The binder covers a surface made of a glutamate-rich helix, the loops on either side of it, and a neighboring patch of aromatic side chains. The target is an N-terminal domain-containing protein from Lachnospiraceae, and the binder is a nanobody, numbered sequentially rather than by an antibody scheme. All structures and changes in binding here come from calculation, not experiment.

Target: MTNTQIIISEAIANGIYTKEEVDAILESGRMIPVHTFQTWKSAGYIVRKGEHAKITTRLWKFTNKKAGEADGDADGEANNHYYLAKAFLFTADQVEKIATA

Starting nanobody: QVQLAESGGGLVQAGGSLRLSCAASGRISSFVYTGWFRQAPGKERDFVAGITGRSGIPYYADSVKGRFTITRDNYKNTLYLQMDSLKPEDTAVYYCKGLSLGRDPFSATSVWGQGTLVTVSS

Here is the predicted structure of the unmutated complex.
Amino acid sequence: MTNTQIIISEAIANGIYTKEEVDAILESGRMIPVHTFQTWKSAGYIVRKGEHAKITTRLWKFTNKKAGEADGDADGEANNHYYLAKAFLFTADQVEKIATA
Amino acid sequence: QVQLAESGGGLVQAGGSLRLSCAASGRISSFVYTGWFRQAPGKERDFVAGITGRSGIPYYADSVKGRFTITRDNYKNTLYLQMDSLKPEDTAVYYCKGLSLGRDPFSATSVWGQGTLVTVSS
Repeated sequence: MTNTQIIISEAIANGIYTKEEVDAILESGRMIPVHTFQTWKSAGYIVRKGEHAKITTRLWKFTNKKAGEADGDADGEANNHYYLAKAFLFTADQVEKIATA
Repeated sequence: QVQLAESGGGLVQAGGSLRLSCAASGRISSFVYTGWFRQAPGKERDFVAGITGRSGIPYYADSVKGRFTITRDNYKNTLYLQMDSLKPEDTAVYYCKGLSLGRDPFSATSVWGQGTLVTVSS
């Protein structure tokens, strides 16, 4: 499962969007607006004070740490490897755009 | 911003019919999704019916299939819910929802009406 597939599955399972709403968003050429705090921030949005993650899940996280740190690490065989890490997801209703100038 | 307003709710006997309307203050086609949800007392808001994208394909919750018909009129900027063969279990406040995506790839807004009460007596 890709991170995109995980996020979609979690959004439906947690009642954030119906399957039909997800289909409509994807048909428009967009991703569903459910992201980690870090992804929102990099896009110029901040989670409003007092908001809590709507979804707690595990997402693939990339690392490029040197291969010599783990003997015969099959998970890191491509010298760059992914691992599942806990992630907190927020919806568009929980964020606001930061005025940058 | 396009606003939504529901009308057509009321009291009806079981087996009766009602037609709900949801008028948009602007172009209803600007929504990537429009649909109906309902909330019975003490329960969470549940999906009833929706119309997705430009295709206009309708979708229904299992509990209303064959009894309810959703339509969207882009010229009148109105979403309709024709409710036939009503049951006491259909008693709820019915809400119209529109999902709008902004120009920013990350922006999305859910627009809700105020709700219209449907009471189905036995």

Each mutant is compared with the template, the best design so far. Edits are always in the binder.

## Mutant 1

What does Leu101Asp/Gly102Asp/Pro105Tyr do to CDR3?

Result: Predicted binding is much weaker. All three original residues touch target Arg30, and Leu101 also meets target Ile25. Aspartates might seem natural partners for arginine, but no reliable complex emerges.

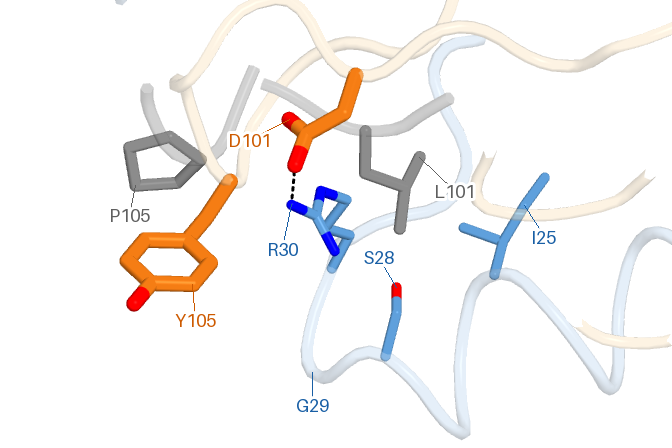
Pro105Tyr and Leu101Asp near target Ile25 and Arg30, with old side chains gray, new ones orange and target residues blue. In every panel, a dashed line is a polar contact in that particular model; the description keeps to bonds found in a majority of the models.

## Mutant 2

How does Tyr59Asp/Phe106Val/Ser107Ala fare?

Result: The calculation strongly disfavors it, and the pose is uncertain. Phe106 rests against target His35, Thr39, Trp40, Ala43 and Tyr45, a patch valine may be too small to cover. Asp59 also puts negative charge where tyrosine meets target Glu20.

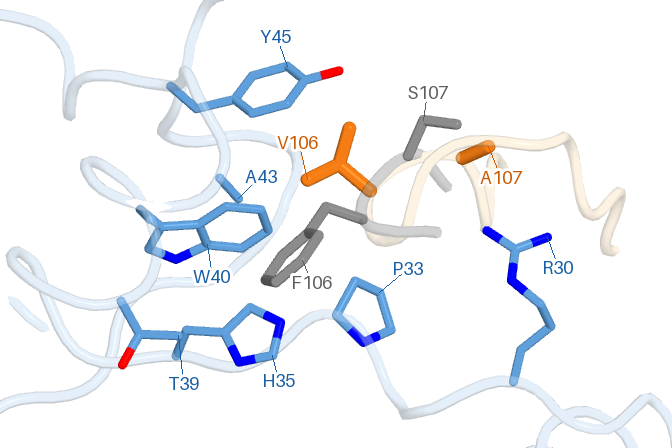
Phe106Val and Ser107Ala beside target Arg30, Trp40 and Tyr45.

## Mutant 3

What follows from Tyr59Phe/Gly102Asp/Ala108Tyr?

Result: It badly underperforms in silico, with no dependable placement. Gly102 hydrogen-bonds to target Arg30 through its backbone, and Ala108 sits against target Pro33. Larger side chains may crowd these spots, though neither edit is tested alone.

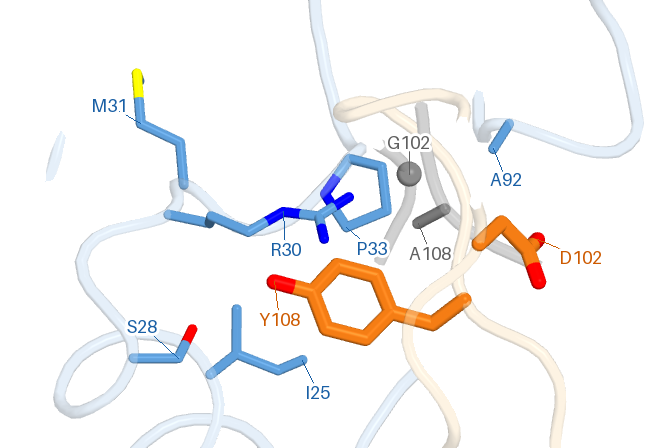
Ala108Tyr and Gly102Asp near target Arg30 and Pro33.

## Mutant 4

How does CDR3 take Leu101Ile/Phe106Trp/Ser107Pro?

Result: The combination is expected to hurt greatly, and docking is unresolved. Tryptophan may be too bulky for the Phe106 site, while proline restricts a backbone that hydrogen-bonds to target Arg30.

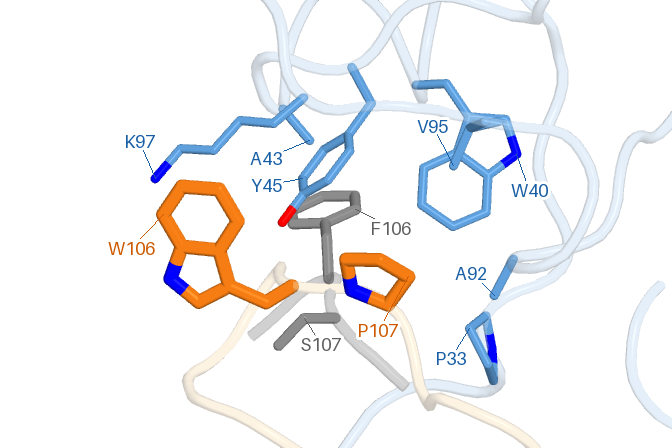
Phe106Trp and Ser107Pro beside target Pro33, Trp40 and Tyr45.

## Mutant 5

And Gly53Ile/Leu101Glu/Phe106Met?

Result: Predicted affinity falls sharply, leaving no trustworthy pose. Gly53 in CDR2 has no steady target contact, but the other edits remove the leucine at target Ile25 and the ring at target Trp40. Either loss could contribute.

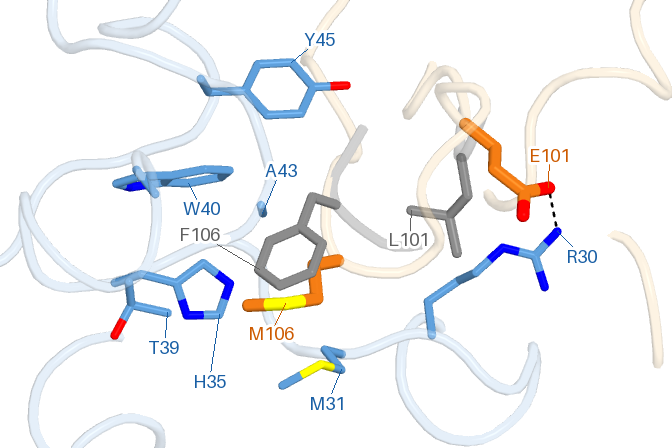
Phe106Met and Leu101Glu near target Arg30, His35 and Trp40.

## Mutant 6

What comes of Leu99Ile/Leu101Ile/Phe106Tyr?

Result: It is expected to enhance affinity and becomes the template. Ile99 keeps target Tyr17 and Ile25 and adds Glu21. Ile101 trades target Ile25 for Ser28 while staying against Arg30. Tyr106 holds the aromatic patch, exchanging target Thr39 for Met31.

Elsewhere, binder Arg54 gains a salt bridge to target Glu27, and the Pro105 backbone bond moves from target Arg30 to Met31. These similar-sized replacements may refine the fit, but the credit is shared.

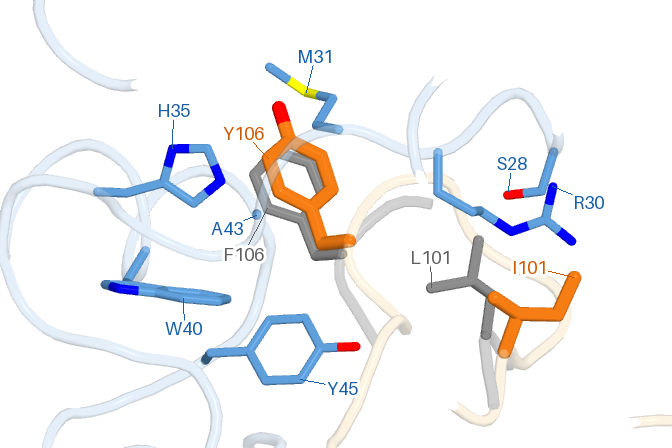
Phe106Tyr and Leu101Ile with target Ser28, Arg30, Met31 and Trp40.

## Mutant 7

Where does Arg103Asn/Tyr106Leu/Ser107Gly lead?

Result: The calculation disfavors it heavily. Leu106 still reaches target His35, Trp40 and Ala43 but loses Met31 and Tyr45. Gly107 gives up serine's hydrogen bond to target Arg30, which Arg103 only grazed. Smaller side chains appear to loosen the loop's hold.

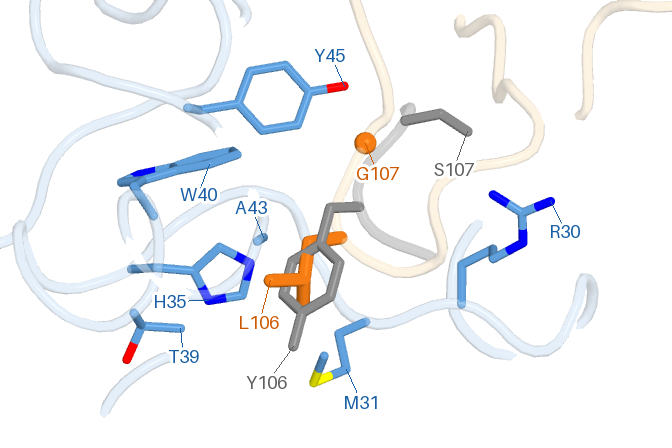
Tyr106Leu and Ser107Gly near target Arg30, Trp40 and Tyr45.

## Mutant 8

What is the effect of Tyr33Ile/Ile99Lys/Asp104Ser?

Result: Predicted binding is far weaker, and the placement is unreliable. Tyr33 in CDR1 lies on target Glu20 and Glu21, while Lys99 brings charge to a site bordered by target Tyr17 and Ile25. Asp104 hydrogen-bonds to target Tyr45 and pairs with the binder's own Lys97, roles serine may not fill.

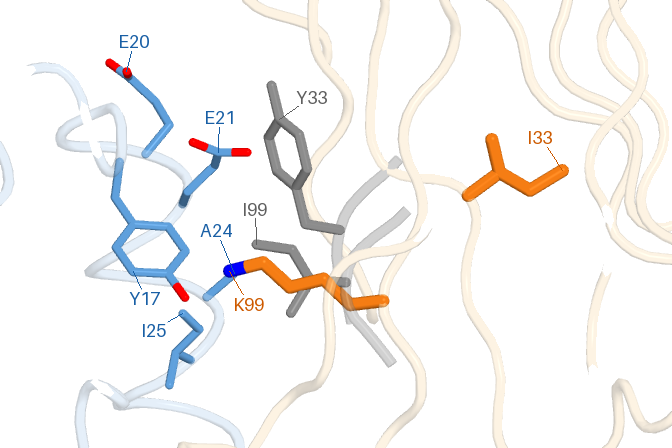
Ile99Lys and Tyr33Ile, overlaid on the template's pose, near target Tyr17, Glu21 and Ile25.

## Mutant 9

What does Ile101Glu do alone?

Result: It is expected to reduce affinity. Glu101 forms a salt bridge and a backbone hydrogen bond with target Arg30, but isoleucine's packing against Ser28 and Arg30 disappears. Binder Gly102 also loses its bond to that arginine, and Arg54 its bridge to target Glu27. An exposed charge pair apparently cannot repay those losses.

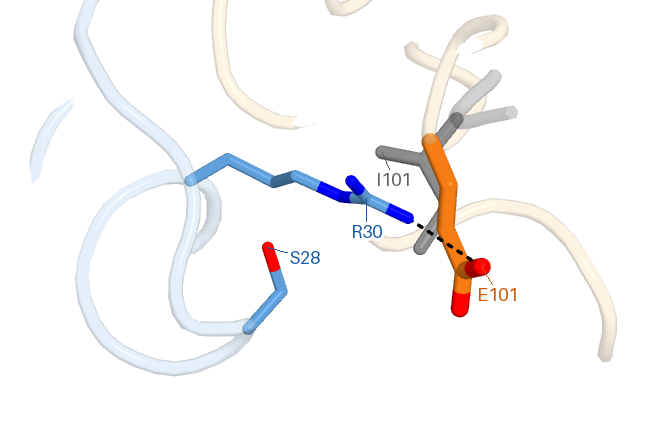
Ile101Glu beside target Ser28 and Arg30.

## Mutant 10

How about Tyr33Lys/Tyr59Phe/Ala108Pro?

Result: It underperforms severely in silico, without a credible complex. Lysine could complement target Glu20 and Glu21, yet it removes the ring resting on them. Phe59 drops a hydroxyl, and proline constrains the backbone where Ala108 meets target Ile25 and Pro33. The cause cannot be isolated.

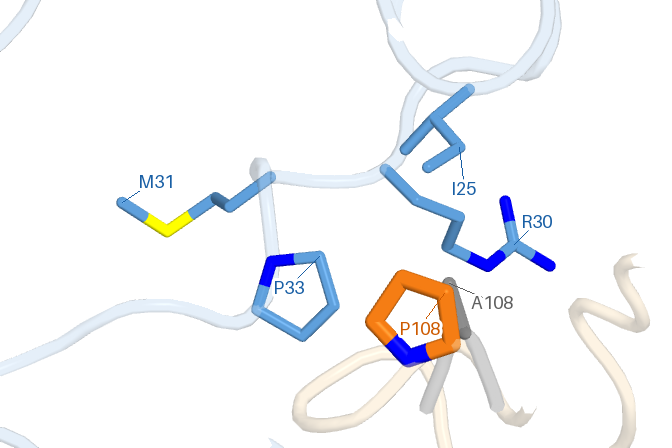
Ala108Pro, overlaid on the template's pose, near target Ile25 and Pro33.

## Mutant 11

What happens with Tyr106Arg?

Result: This single edit is expected to hurt greatly. Tyrosine covers target Met31, His35, Trp40, Ala43 and Tyr45, whereas arginine merely brushes Pro33 and Trp40. A flexible, charged chain seems a poor substitute for a ring on this largely nonpolar patch.

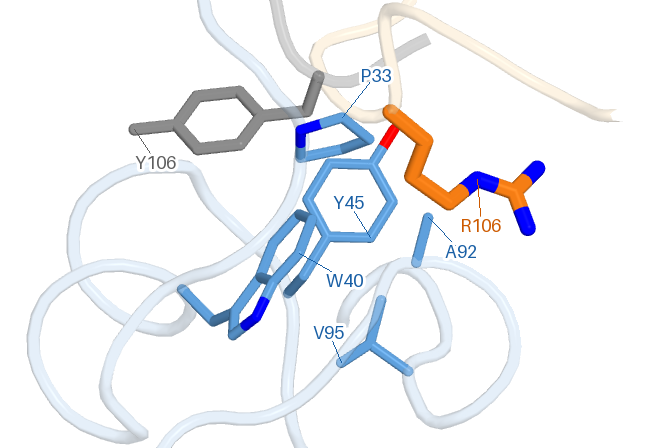
Tyr106Arg near target Pro33, Trp40 and Tyr45, with the template overlaid on the mutant's pose.

## Mutant 12

What about Val32Asn/Arg54Tyr/Arg103Gln, one edit in each CDR?

Result: Predicted binding weakens drastically, and no pose is convincing. Asn32 makes the contact with target Ala24 polar, and Tyr54 cannot keep arginine's salt bridge to target Glu27. Both are plausible costs, while Arg103 has little contact to lose.

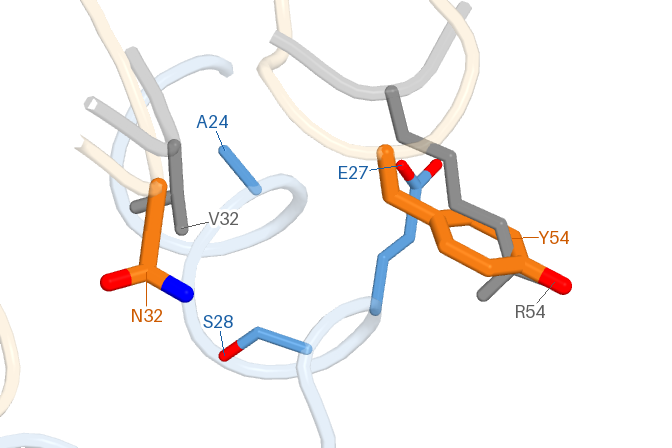
Val32Asn and Arg54Tyr beside target Ala24, Glu27 and Ser28.

## Mutant 13

What does removing a methyl group with Thr52Ser do?

Result: The calculation favors it, and it becomes the template. Neither side chain in this CDR2 position touches the target steadily, and binder Asp104 and Ser107 lose hydrogen bonds to target Arg30. The contacts do not explain the gain.

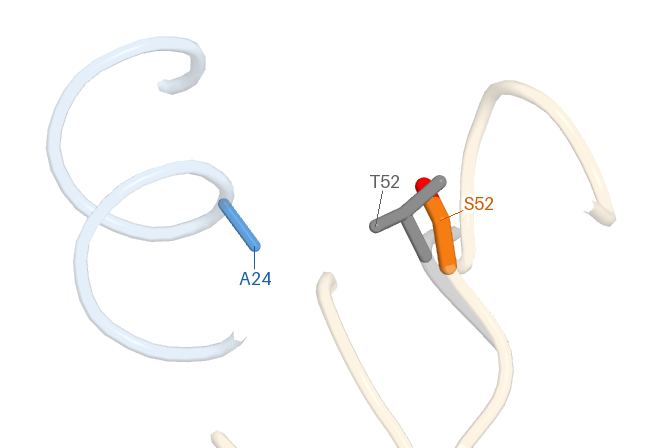
Thr52Ser near target Ala24.

## Mutant 14

How does Tyr33Phe/Ile57Thr/Pro105Gly compare?

Result: Predicted binding is much stronger, so all three edits enter the template. Phe33 keeps target Glu21 and shifts from Glu20 to Ala24, a nonpolar partner suited to its ring. Thr57 hydrogen-bonds to target Glu27, where isoleucine made no steady contact. Gly105 surrenders proline's packing and backbone bond with target Met31.

Binder framework residues Phe37 and Phe47 now reach target Glu21 and Glu20, respectively. The nanobody may be settling better onto the helix, though no single edit can claim that.

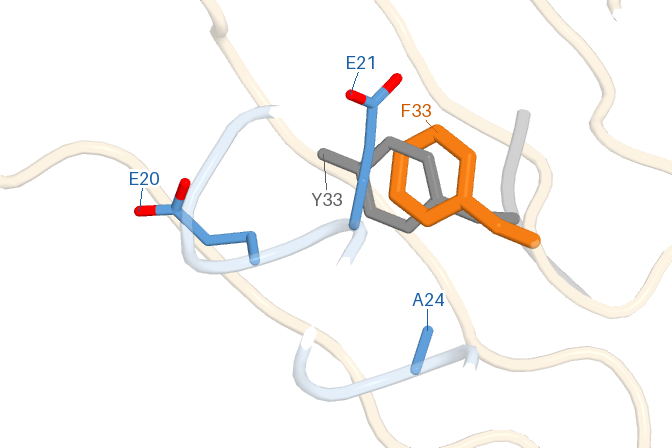
Tyr33Phe beside target Glu20, Glu21 and Ala24.

## Mutant 15

What does Tyr59Asn/Tyr106Thr/Ser107Phe bring?

Result: It is expected to reduce affinity greatly. Phe107 reaches target Pro33, Trp40, Tyr45 and Ala92, but Thr106 offers only a hydrogen bond to Tyr45. Asn59 loses target Asp23, and binder Ser55 and Thr57 release target Glu27. A ring next door apparently does not make up for these losses.

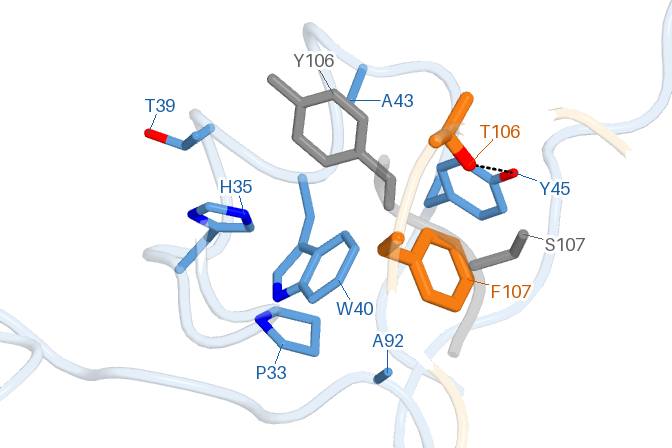
Tyr106Thr and Ser107Phe near target Pro33, Trp40, Tyr45 and Ala92.

## Mutant 16

How does CDR2 respond to Tyr59Pro?

Result: Predicted binding is essentially unchanged, and the template stays. Proline keeps contact with target Glu20 but loses Asp23, and binder Thr57 loses its bond to target Glu27. Neither that bond nor the ring at 59 seems indispensable.

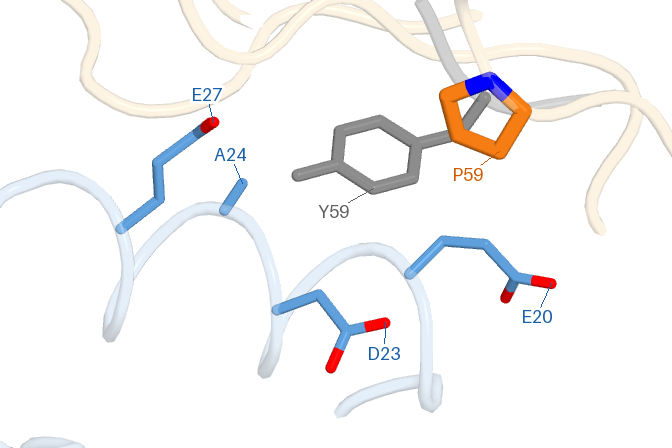
Tyr59Pro near target Glu20, Asp23 and Glu27.

## What the predictions favor

The best design is mutant 14, carrying Tyr33Phe/Thr52Ser/Ile57Thr/Leu99Ile/Leu101Ile/Pro105Gly/Phe106Tyr. It far outperforms the start in silico, with a confidently modelled interface.

Final nanobody: QVQLAESGGGLVQAGGSLRLSCAASGRISSFVFTGWFRQAPGKERDFVAGISGRSGTPYYADSVKGRFTITRDNYKNTLYLQMDSLKPEDTAVYYCKGISIGRDGYSATSVWGQGTLVTVSS

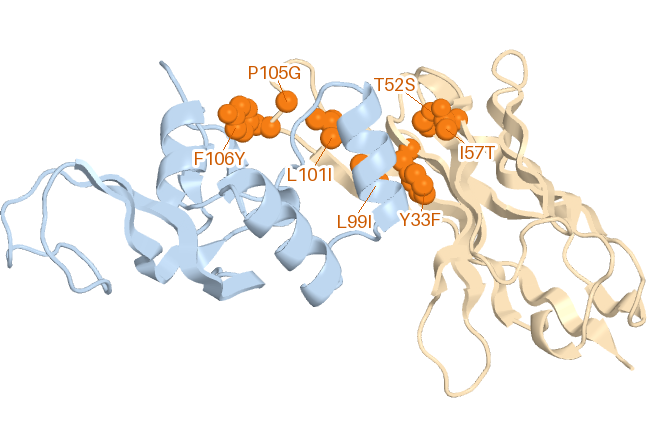
The final complex, with target pale blue, binder pale orange and side chains that differ from the start as orange spheres.

The predictions favor a tyrosine-sized ring at binder position 106, against target His35, Trp40, Ala43 and Tyr45, with Asp104 hydrogen-bonding to that tyrosine. Along the helix and its flanking loops, they favor nonpolar binder side chains: Phe33 at target Glu21 and Ala24, Ile99 at Tyr17 and Glu21, and Ile101 at Ile25 and Arg30.

Polar contacts complete the modelled interface. Binder Lys97 pairs with target Glu21, the small hydroxyl residues Ser52, Ser55 and Thr57 bond to target Glu27, and the backbone at 101 and 102 holds target Arg30. Binder position 59 appears more forgiving, at least toward proline.

The clearest things to avoid are arginine at binder position 106 and glutamate at 101, each disfavored alone. Losing the ring at 33 or enlarging 102 or 108 also looks risky, though those edits appear only in combination.